A phenylalanine on a helix, next to a tyrosine and a small alanine, gave this site a hydrophobic patch amid polar and charged side chains. The target was a glutamyl-tRNA amidotransferase sequence from the Bacteroidota/Chlorobiota group, and the binder was a nanobody. All structures and effects on binding described here were computed, not measured.

Target: MLIETIRKDMQKAKMAKETVKANLLSTLYAEIFTQSKSGKEMTEDDEFKIIRKFIKNADDTIALGVSEEAVTKLNEEKKILEAYLPAQLSKEKIEEIITSLVAEGKTMKEIMPYFKENHNGLYDGRMVSEIVKAKTA

Starting nanobody: QVQLVESGGGLVQPGGSLRLSCAASGSDGRLLRVGWYRQAPGEQRESVASMTSYGGIDYADSVKGRFTISRDNAKNTVALQMNSLKPEDTAVYYCHAVYLDGDDLYEYWGQGTQVTVSS

A model of the two together, with the target as the first chain:
């Protein structure tokens, strides 16, 4: 579970006097802790969802118009958060996978579920759809 | 050690407004998360609104656009402005806070304040 890794990284950041990282991870730790006390079992996907929401909140704050210093800090924080997420599939990797599936005779109806089952949360669904259309038109 | 005390509950007609306030005392450690939960009779306690020290705000879908959470760090208070109240909003509302002291998280709950929306 990411919560234990995040706690350990928070402690390391505090010891190293990395104040931005320590403060960010403390807040993330508190959020995951709070949601983990619900009646439902917390999954790793639930933890990723929380991290993605933190990233979205940072993006929303930047979009509202803040100081240049605040933008720099928010971008640093996003980089720290992104390191906990699974690697996103690159466009090139997505194209490679789709090309292979089309060569097997798969269609959009089969390819979209393939990505959901095998790469859930790691791709932009619109990008996948557009590439499939381009390769099957 | 932190103590949370809610105020501002009461009886209001549908369409009305209430402002809940939560005062914190004994603020040892660093406040990381604060929010409001509610519990109607026979139901589980549910999150209504929350705010993190990083300014992230979340609302339950059922209250979006009607409720607003705010925080005054100088006064150690958290408020919930509740507009366009509905009978479904009837519940005991609890203030909730999570603090970091050292490497450990501590959560605190208020005693609750009753909100009743009835004609």
């Amino acid at each position: 579970m990411l919560i234990e890794t995040i706690r350990k990284d928070m402690q390391k950041a505090k010891m190293a006097k990395e104040t931005v990282k320590a403060n960010l991870l403390s807040t993330l730790y508190a959020e995951i802790f709070t949601q983990s006390k619900s009646g439902k079992e917390m999954t790793e996907d639930d933890e990723f969802k929380i991290i993605r929401k933190f990233i979205k909140n940072a993006d929303d704050t930047i979009a509202l118009g803040v100081s240049e210093e605040a933008v720099t800090k928010l971008n640093e924080e996003k980089k720290i958060l992104e390191a906990y997420l699974p690697a996103q599939l690159s466009k090139e990797k997505i194209e490679e996978i789709i090309t292979s599936l089309v060569a097997e005779g798969k269609t959009m109806k089969e390819i979209m579920p393939y990505f959901k089952e095998n790469h859930n949360g790691l791709y932009d669904g619109r990008m996948v759809s557009e590439i499939v259309k381009a390769k099957t038109a | 050690q932190v103590q949370l005390v809610e105020s501002g509950g009461g009886l209001v007609q549908p369409g009305g407004s209430l402002r809940l306030s939560c005062a914190a005392s004994g603020s040892d450690g660093r406040l990381l998360r604060v929010g409001w939960y509610r519990q109607a009779p026979g139901e589980q306690r549910e999150s209504v609104a929350s705010m993190t020290s990083y300014g992230g705000i979340d609302y339950a879908d059922s209250v979006k656009g009607r409720f607003t959470i705010s925080r005054d760090n100088a006064k150690n208070t958290v408020a919930l402005q509740m507009n366009s109240l509905k009978p479904e909003d009837t519940a005991v509302y609890y203030c909730h806070a999570v603090y970091l002291d050292g490497d450990d998280l501590y959560e605190y709950w208020g005693q609750g304040t009753q909100v009743t929306v009835s004609s």

Numbering runs sequentially along each chain, without any antibody scheme. Every substitution was in the nanobody, and each mutant was compared with the template, meaning the best design up to that point. At the start, CDR1 lay against target N23, S26, A30, E31 and T34, CDR2 sat around target T27, and CDR3 stretched from target R7 and K14 across the hydrophobic patch to K37.

L105→G, in CDR3, was predicted to weaken binding severely. The leucine had rested on target Y29, A30 and F33, and without it the nanobody could not be placed reliably on the target. Glycine leaves no side chain to cover such a patch and also loosens the backbone, so both effects may have contributed.

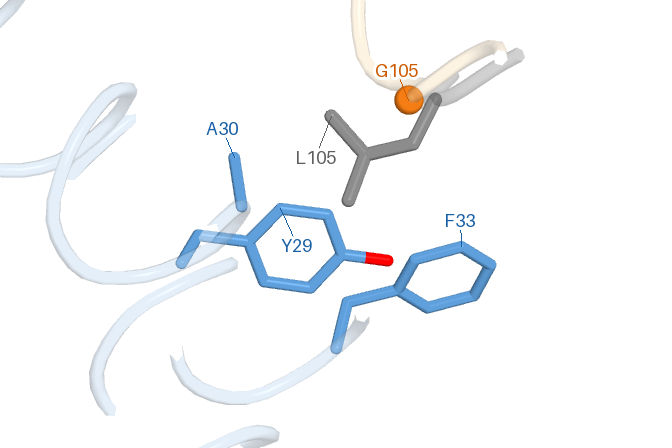
L105→G beside target Y29, A30 and F33, with the old side chain in gray, the new residue in orange and target residues in blue. In every panel, a dashed line is a polar contact in that particular model; the text follows the consensus of the predictions, so the two can differ.

With T52→N and G56→F together in CDR2, predicted binding improved. N52 lay against target T27 just as the threonine had. G56 had only grazed target N57, and F56 found no consistent partner in this model. These contacts did not explain the gain, and neither substitution could be credited alone. Both went into the template.

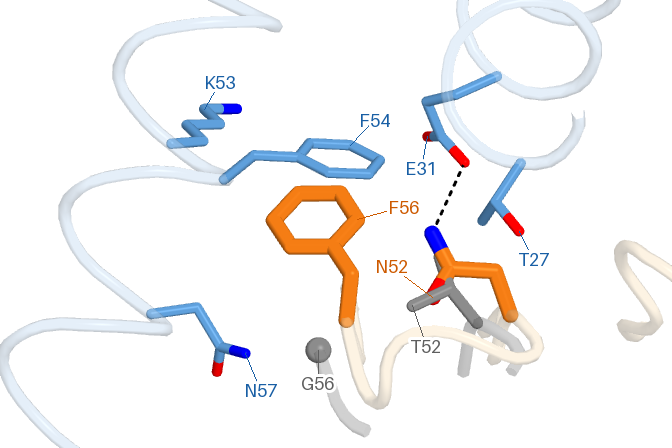
T52→N and G56→F, shown with target T27, E31, K53, F54 and N57.

R33→V, in CDR1, increased predicted affinity. The arginine had lain along target E31 and T34 and formed a salt bridge with E31. Valine gave that up, kept T34 and added target A30, while nanobody V98 came into contact with target F33. An exposed salt bridge often contributes little, because both charges are already well solvated, and a compact nonpolar side chain probably fitted this helix face better. V33 was carried forward.

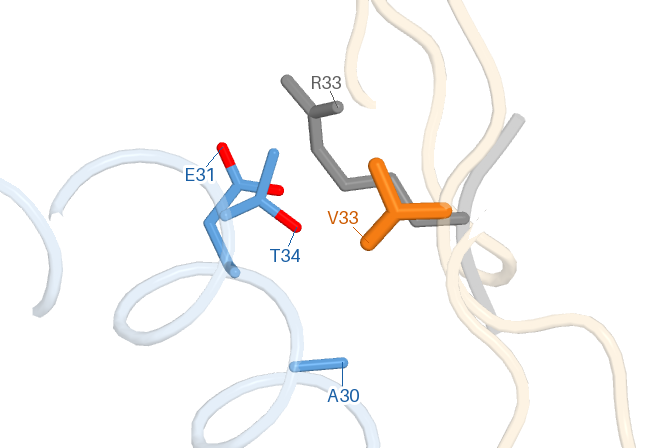
R33→V near target A30, E31 and T34.

L105→G was tried again on this template, and the predicted effect was strongly negative. With the leucine gone from target Y29, A30 and F33, there was again no trustworthy model of the complex. The new nonpolar contacts nearby evidently could not stand in for it.

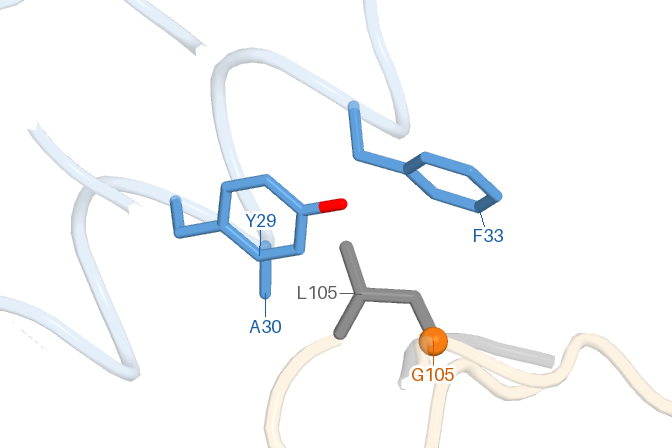
L105→G with target Y29, A30 and F33.

Combining L32→Q in CDR1 with L105→G sharply reduced predicted binding. The two leucines had met target A30 together, with L32 also covering target S26, and the mutant had no dependable bound position. Since L105→G did as much by itself, this said little about the glutamine.

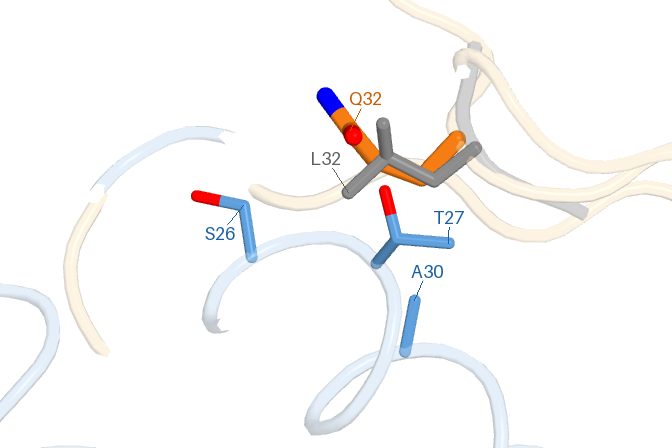
L32→Q near target S26, T27 and A30.

For L32→D with D103→E in CDR3, predicted affinity decreased. D32 stayed against target S26 and A30 and hydrogen bonded to S26 and T27, and nanobody R30 also gained a bond to T27. CDR3 fared worse. D103 had hydrogen bonded to target R7 through its backbone and to Q11, and had formed a salt bridge with K14, whereas the longer E103 only brushed R7 and Q11. Nanobody G102 lost target K14, D104 lost target R7, and L105 came off target A30. The cost could have come from disturbing that network, from partly burying a charge at position 32, or from both.

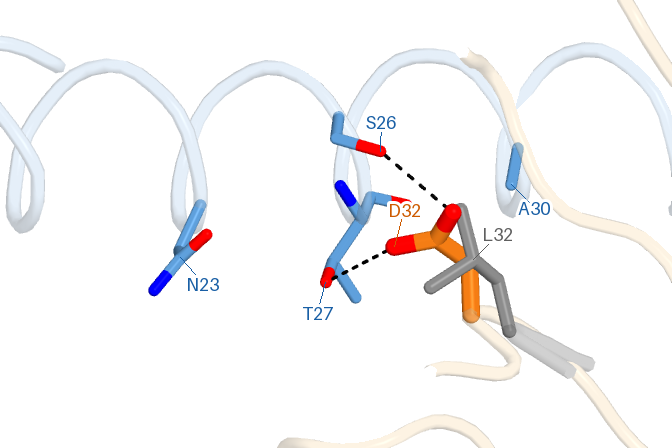
L32→D with target N23, S26, T27 and A30.

G102→E plus L105→H, both in CDR3, had a large negative predicted effect. The backbone of G102 had hydrogen bonded to target K14, but E102 hardly reached that lysine despite its complementary charge. H105 kept target Y29 and F33 and added a hydrogen bond to Y29, but lost A30. The bonds from nanobody R30 to target N23 and from D103 to target Q11 also disappeared. Histidine may have been too polar and flat for the patch, or the loop may have needed glycine to turn.

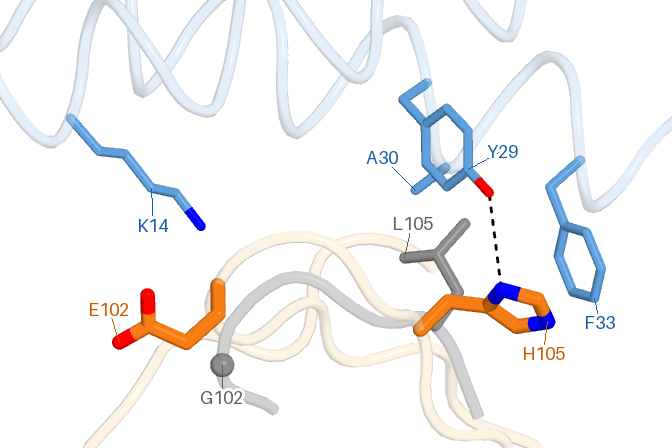
G102→E and L105→H, shown with target K14, Y29, A30 and F33.

The CDR3 pair L100→G and L105→M was predicted to weaken binding greatly. Methionine covered the same target Y29, A30 and F33 as leucine, but G100 no longer held the contact with target M10. Nanobody V98 also left target F33, and both G102 and D103 released target K14. That pattern suggested a rearranged loop, more plausibly because of the glycine, although methionine was not tested alone.

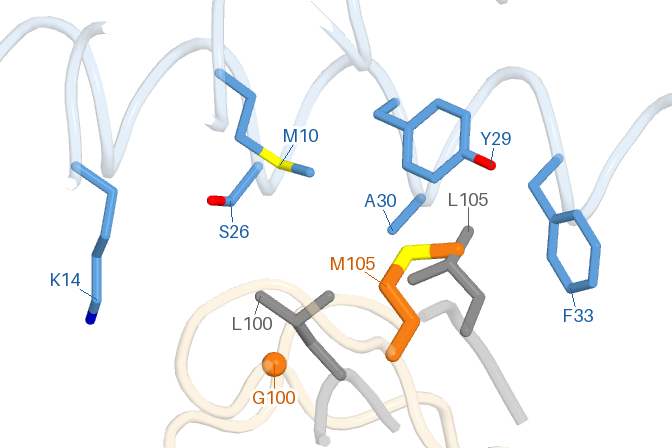
L100→G and L105→M among target M10, K14, S26, Y29, A30 and F33.

D104→E, in CDR3, left predicted binding essentially unchanged. The aspartate had formed a salt bridge with target R7, while the glutamate made no lasting contact with the target. That charge pair therefore seemed to contribute little. The template kept D104.

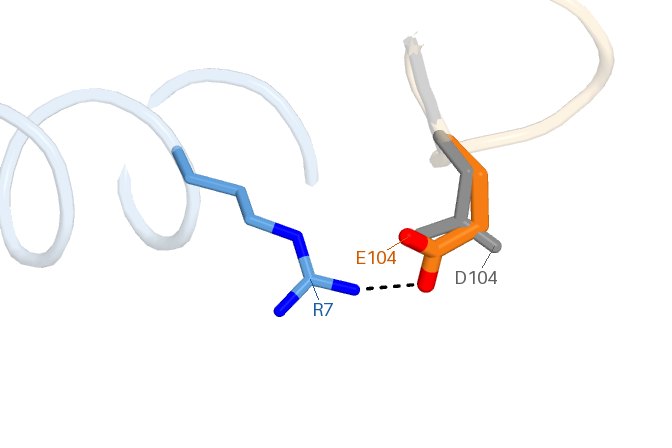
D104→E beside target R7.

Predicted affinity decreased steeply with L32→A and L105→R. The leucines had covered target S26, Y29, A30 and F33 between them, and their replacement left no credible docking arrangement. Alanine removed much of one nonpolar side chain and arginine brought a charge to the hydrophobic patch, either of which could have done harm.

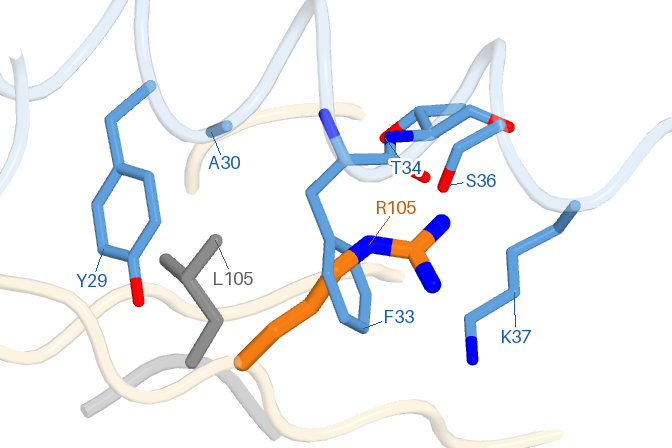
L105→R, with the mutant overlaid on the earlier design's pose, near target Y29, A30, F33, T34, S36 and K37.

L32→Q on its own reduced predicted binding. Glutamine still touched target A30 but no longer S26. Further away, nanobody R30 lost its hydrogen bond to target N23 and E107 lost its salt bridge with target K37. Alanine and serine are small and leave a shallow stretch of helix, which a branched nonpolar side chain probably filled better than a flexible amide did.

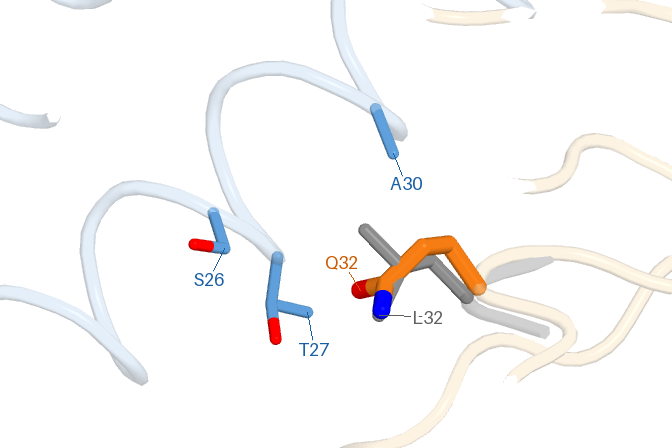
L32→Q with target S26, T27 and A30.

The single substitution L100→T was predicted to weaken binding substantially. Leucine had touched target M10, while threonine only skimmed target S26. Nanobody R30 settled against target N23, but CDR3 lost the contact from V98 to target F33 and the hydrogen bonds from G102 to target K14 and from D103 to target Q11. The resemblance to the mutant containing G100 suggested that the leucine's bulk helped hold the loop in shape.

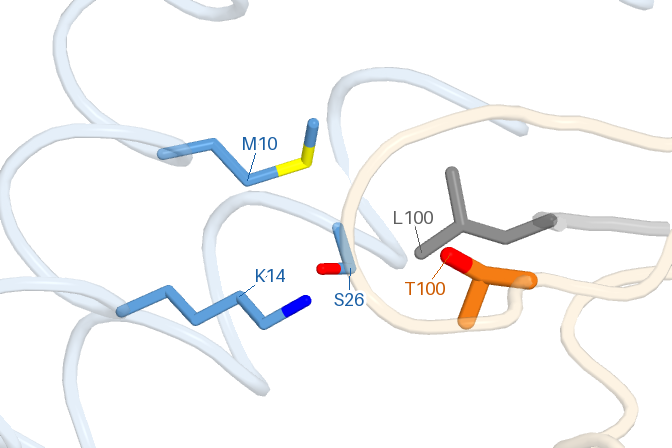
L100→T near target M10, K14 and S26.

When V98→F was paired with G102→D in CDR3, predicted binding was greatly reduced. F98 added target A30 to the valine's contact with target F33, but D102, like E102 before it, scarcely met target K14. Framework residues Y37 and S47 of the nanobody now touched target K37, while R30, L32 and N52 lost contacts with target N23, A30 and T27, respectively. The whole nanobody seemed to have tilted, perhaps pushed by the larger ring, though the loss of glycine could also have been responsible.

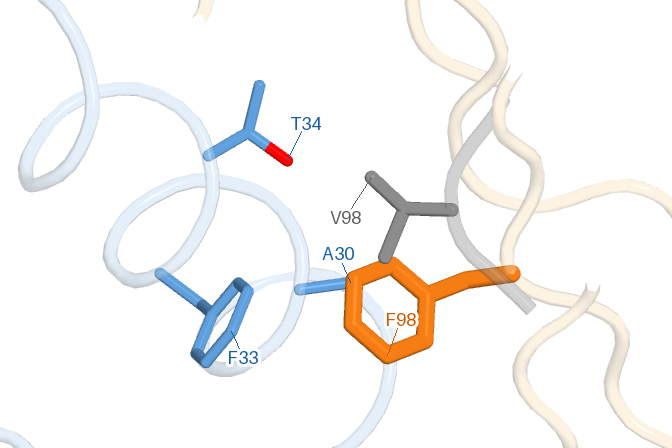
V98→F beside target A30, F33 and T34.

R30→G in CDR1, together with the reversion F56→G, was predicted to strengthen binding. R30 had hydrogen bonded to target N23, and in the current template F56 had lain on target K53, F54 and N57. The glycines gave up nearly all of this. In exchange, nanobody Y54 settled against target N23 and the backbone of nanobody I57 hydrogen bonded to target K53, so removing bulk may have let CDR2 sit closer. Nanobody L100 also lost target M10, suggesting that its value lay more in loop shape than in that contact. Both glycines entered the template, with their separate contributions unknown.

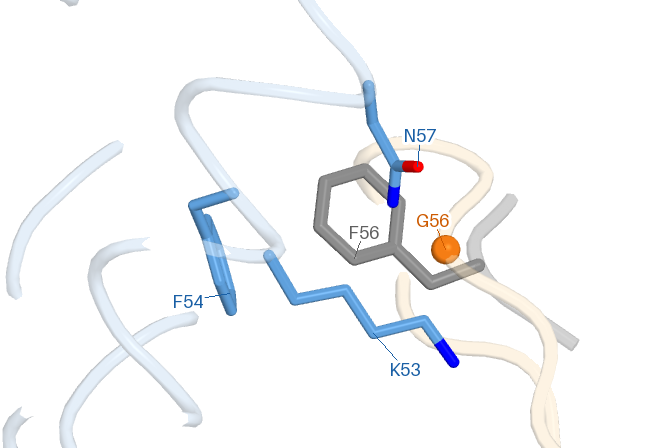
F56→G with target K53, F54 and N57.

G56→F combined with L105→G caused a large decrease in predicted affinity. F56 returned to target K53, F54 and N57, and the bond from nanobody I57 to K53 was lost. G105 made only glancing contact with target Y29 and F33. Nanobody V98 gained target A30 and L100 gained target M10 and S26, but G102 and D103 both lost target K14. The earlier results pointed to the missing leucine as the main cause.

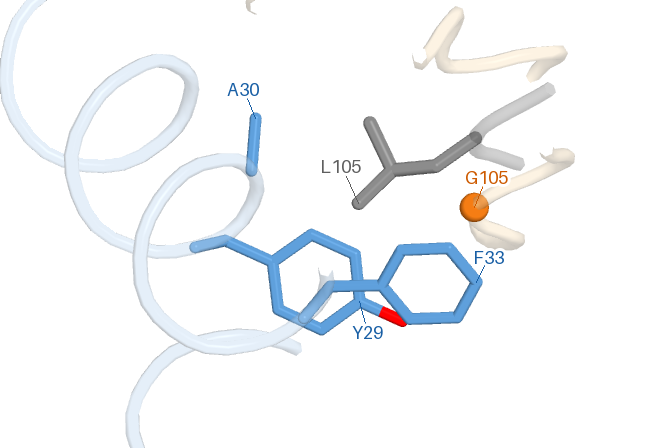
L105→G near target Y29, A30 and F33.

For Y54→L, in CDR2, the predicted effect was roughly neutral. The tyrosine had contacted target N23, L24, T27, F54 and E77, hydrogen bonding to E77 and to the backbone of L24. Leucine kept only the packing against L24, T27 and F54, and nanobody I57 and E107 lost target K53 and F33, respectively. Nonpolar filling apparently supplied most of what this position offered, perhaps because the hydroxyl's bonds merely replaced bonds to water. Y54 stayed in the template.

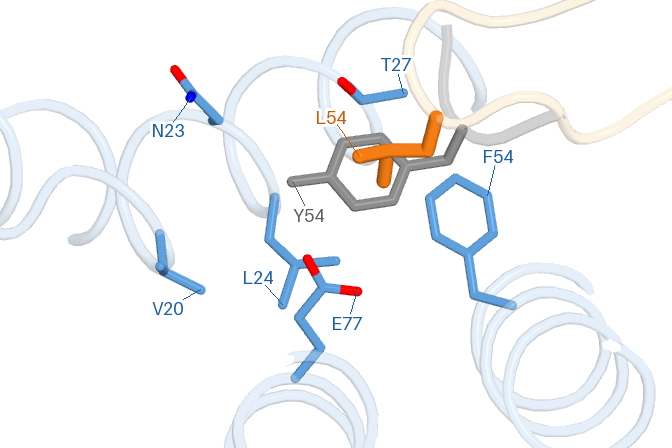
Y54→L among target V20, N23, L24, T27, F54 and E77.

Y54→L with G56→F made no appreciable difference to predicted binding. In place of the tyrosine's wider network, L54 touched only target T27 and F54, while F56 covered target F54 and N57. Nanobody L100 regained target M10 and the D103 backbone bonded to target Y29, but nanobody V33, I57 and E107 lost target T34, K53 and F33, respectively. Gains and losses seemed to cancel, and the template was retained.

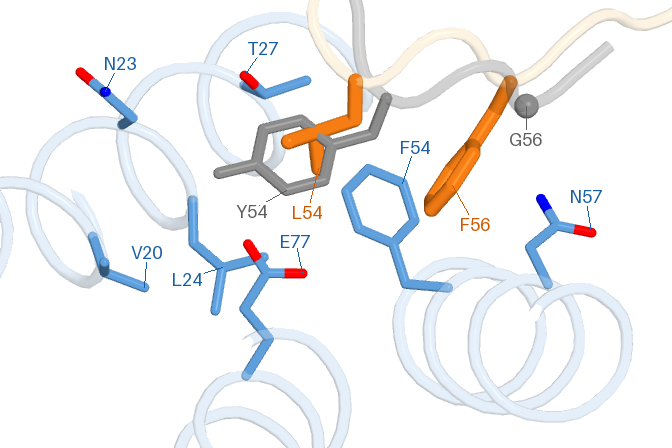
Y54→L and G56→F, shown with target V20, N23, L24, T27, F54, N57 and E77.

The best design overall differed from the start by R30→G, R33→V and T52→N. Its predicted binding was greatly improved and its interface was modelled with confidence, including a hydrogen bond from nanobody N52 to target E31.

Final nanobody: QVQLVESGGGLVQPGGSLRLSCAASGSDGGLLVVGWYRQAPGEQRESVASMNSYGGIDYADSVKGRFTISRDNAKNTVALQMNSLKPEDTAVYYCHAVYLDGDDLYEYWGQGTQVTVSS

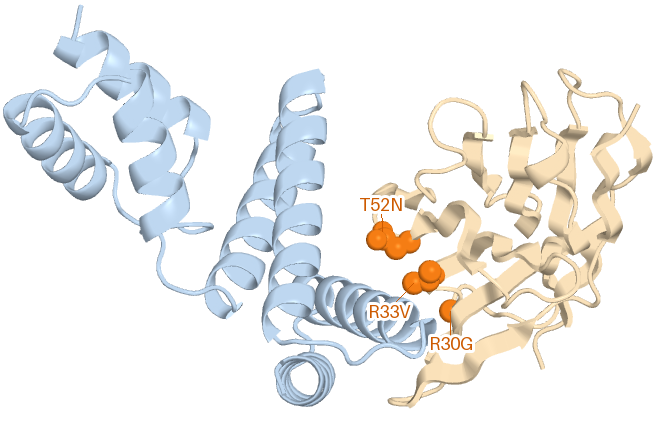
The final complex, with the target in pale blue, the nanobody in pale orange and side chains that differ from the start as orange spheres.

Above all, the predictions favored nonpolar cover over target Y29, A30 and F33. Nanobody L105 supplied it, supported by L32 over target S26 and A30, valine at 33 by target A30 and T34, and V98 against target F33. They also favored a CDR3 that kept L100, G102 and D103, presenting backbone groups and a short acidic side chain to target R7, Q11 and K14. Near target L24, T27 and F54, tyrosine and leucine served about equally at nanobody position 54. Glycines at 30 and 56 and asparagine at 52 belonged to the best design, though none was tested alone.

The predictions argued against glycine at nanobody position 105, polar replacements at 32 and smaller residues at 100. Acidic residues at 102, phenylalanine at 98, glutamate at 103, and histidine, methionine or arginine at 105 appeared only in unfavorable pairs, so the case against them was less certain. The salt bridges from nanobody positions 33 and 104 could be lost without predicted cost, and added hydrogen bonds did not rescue mutants that disturbed the hydrophobic packing or the CDR3 loop.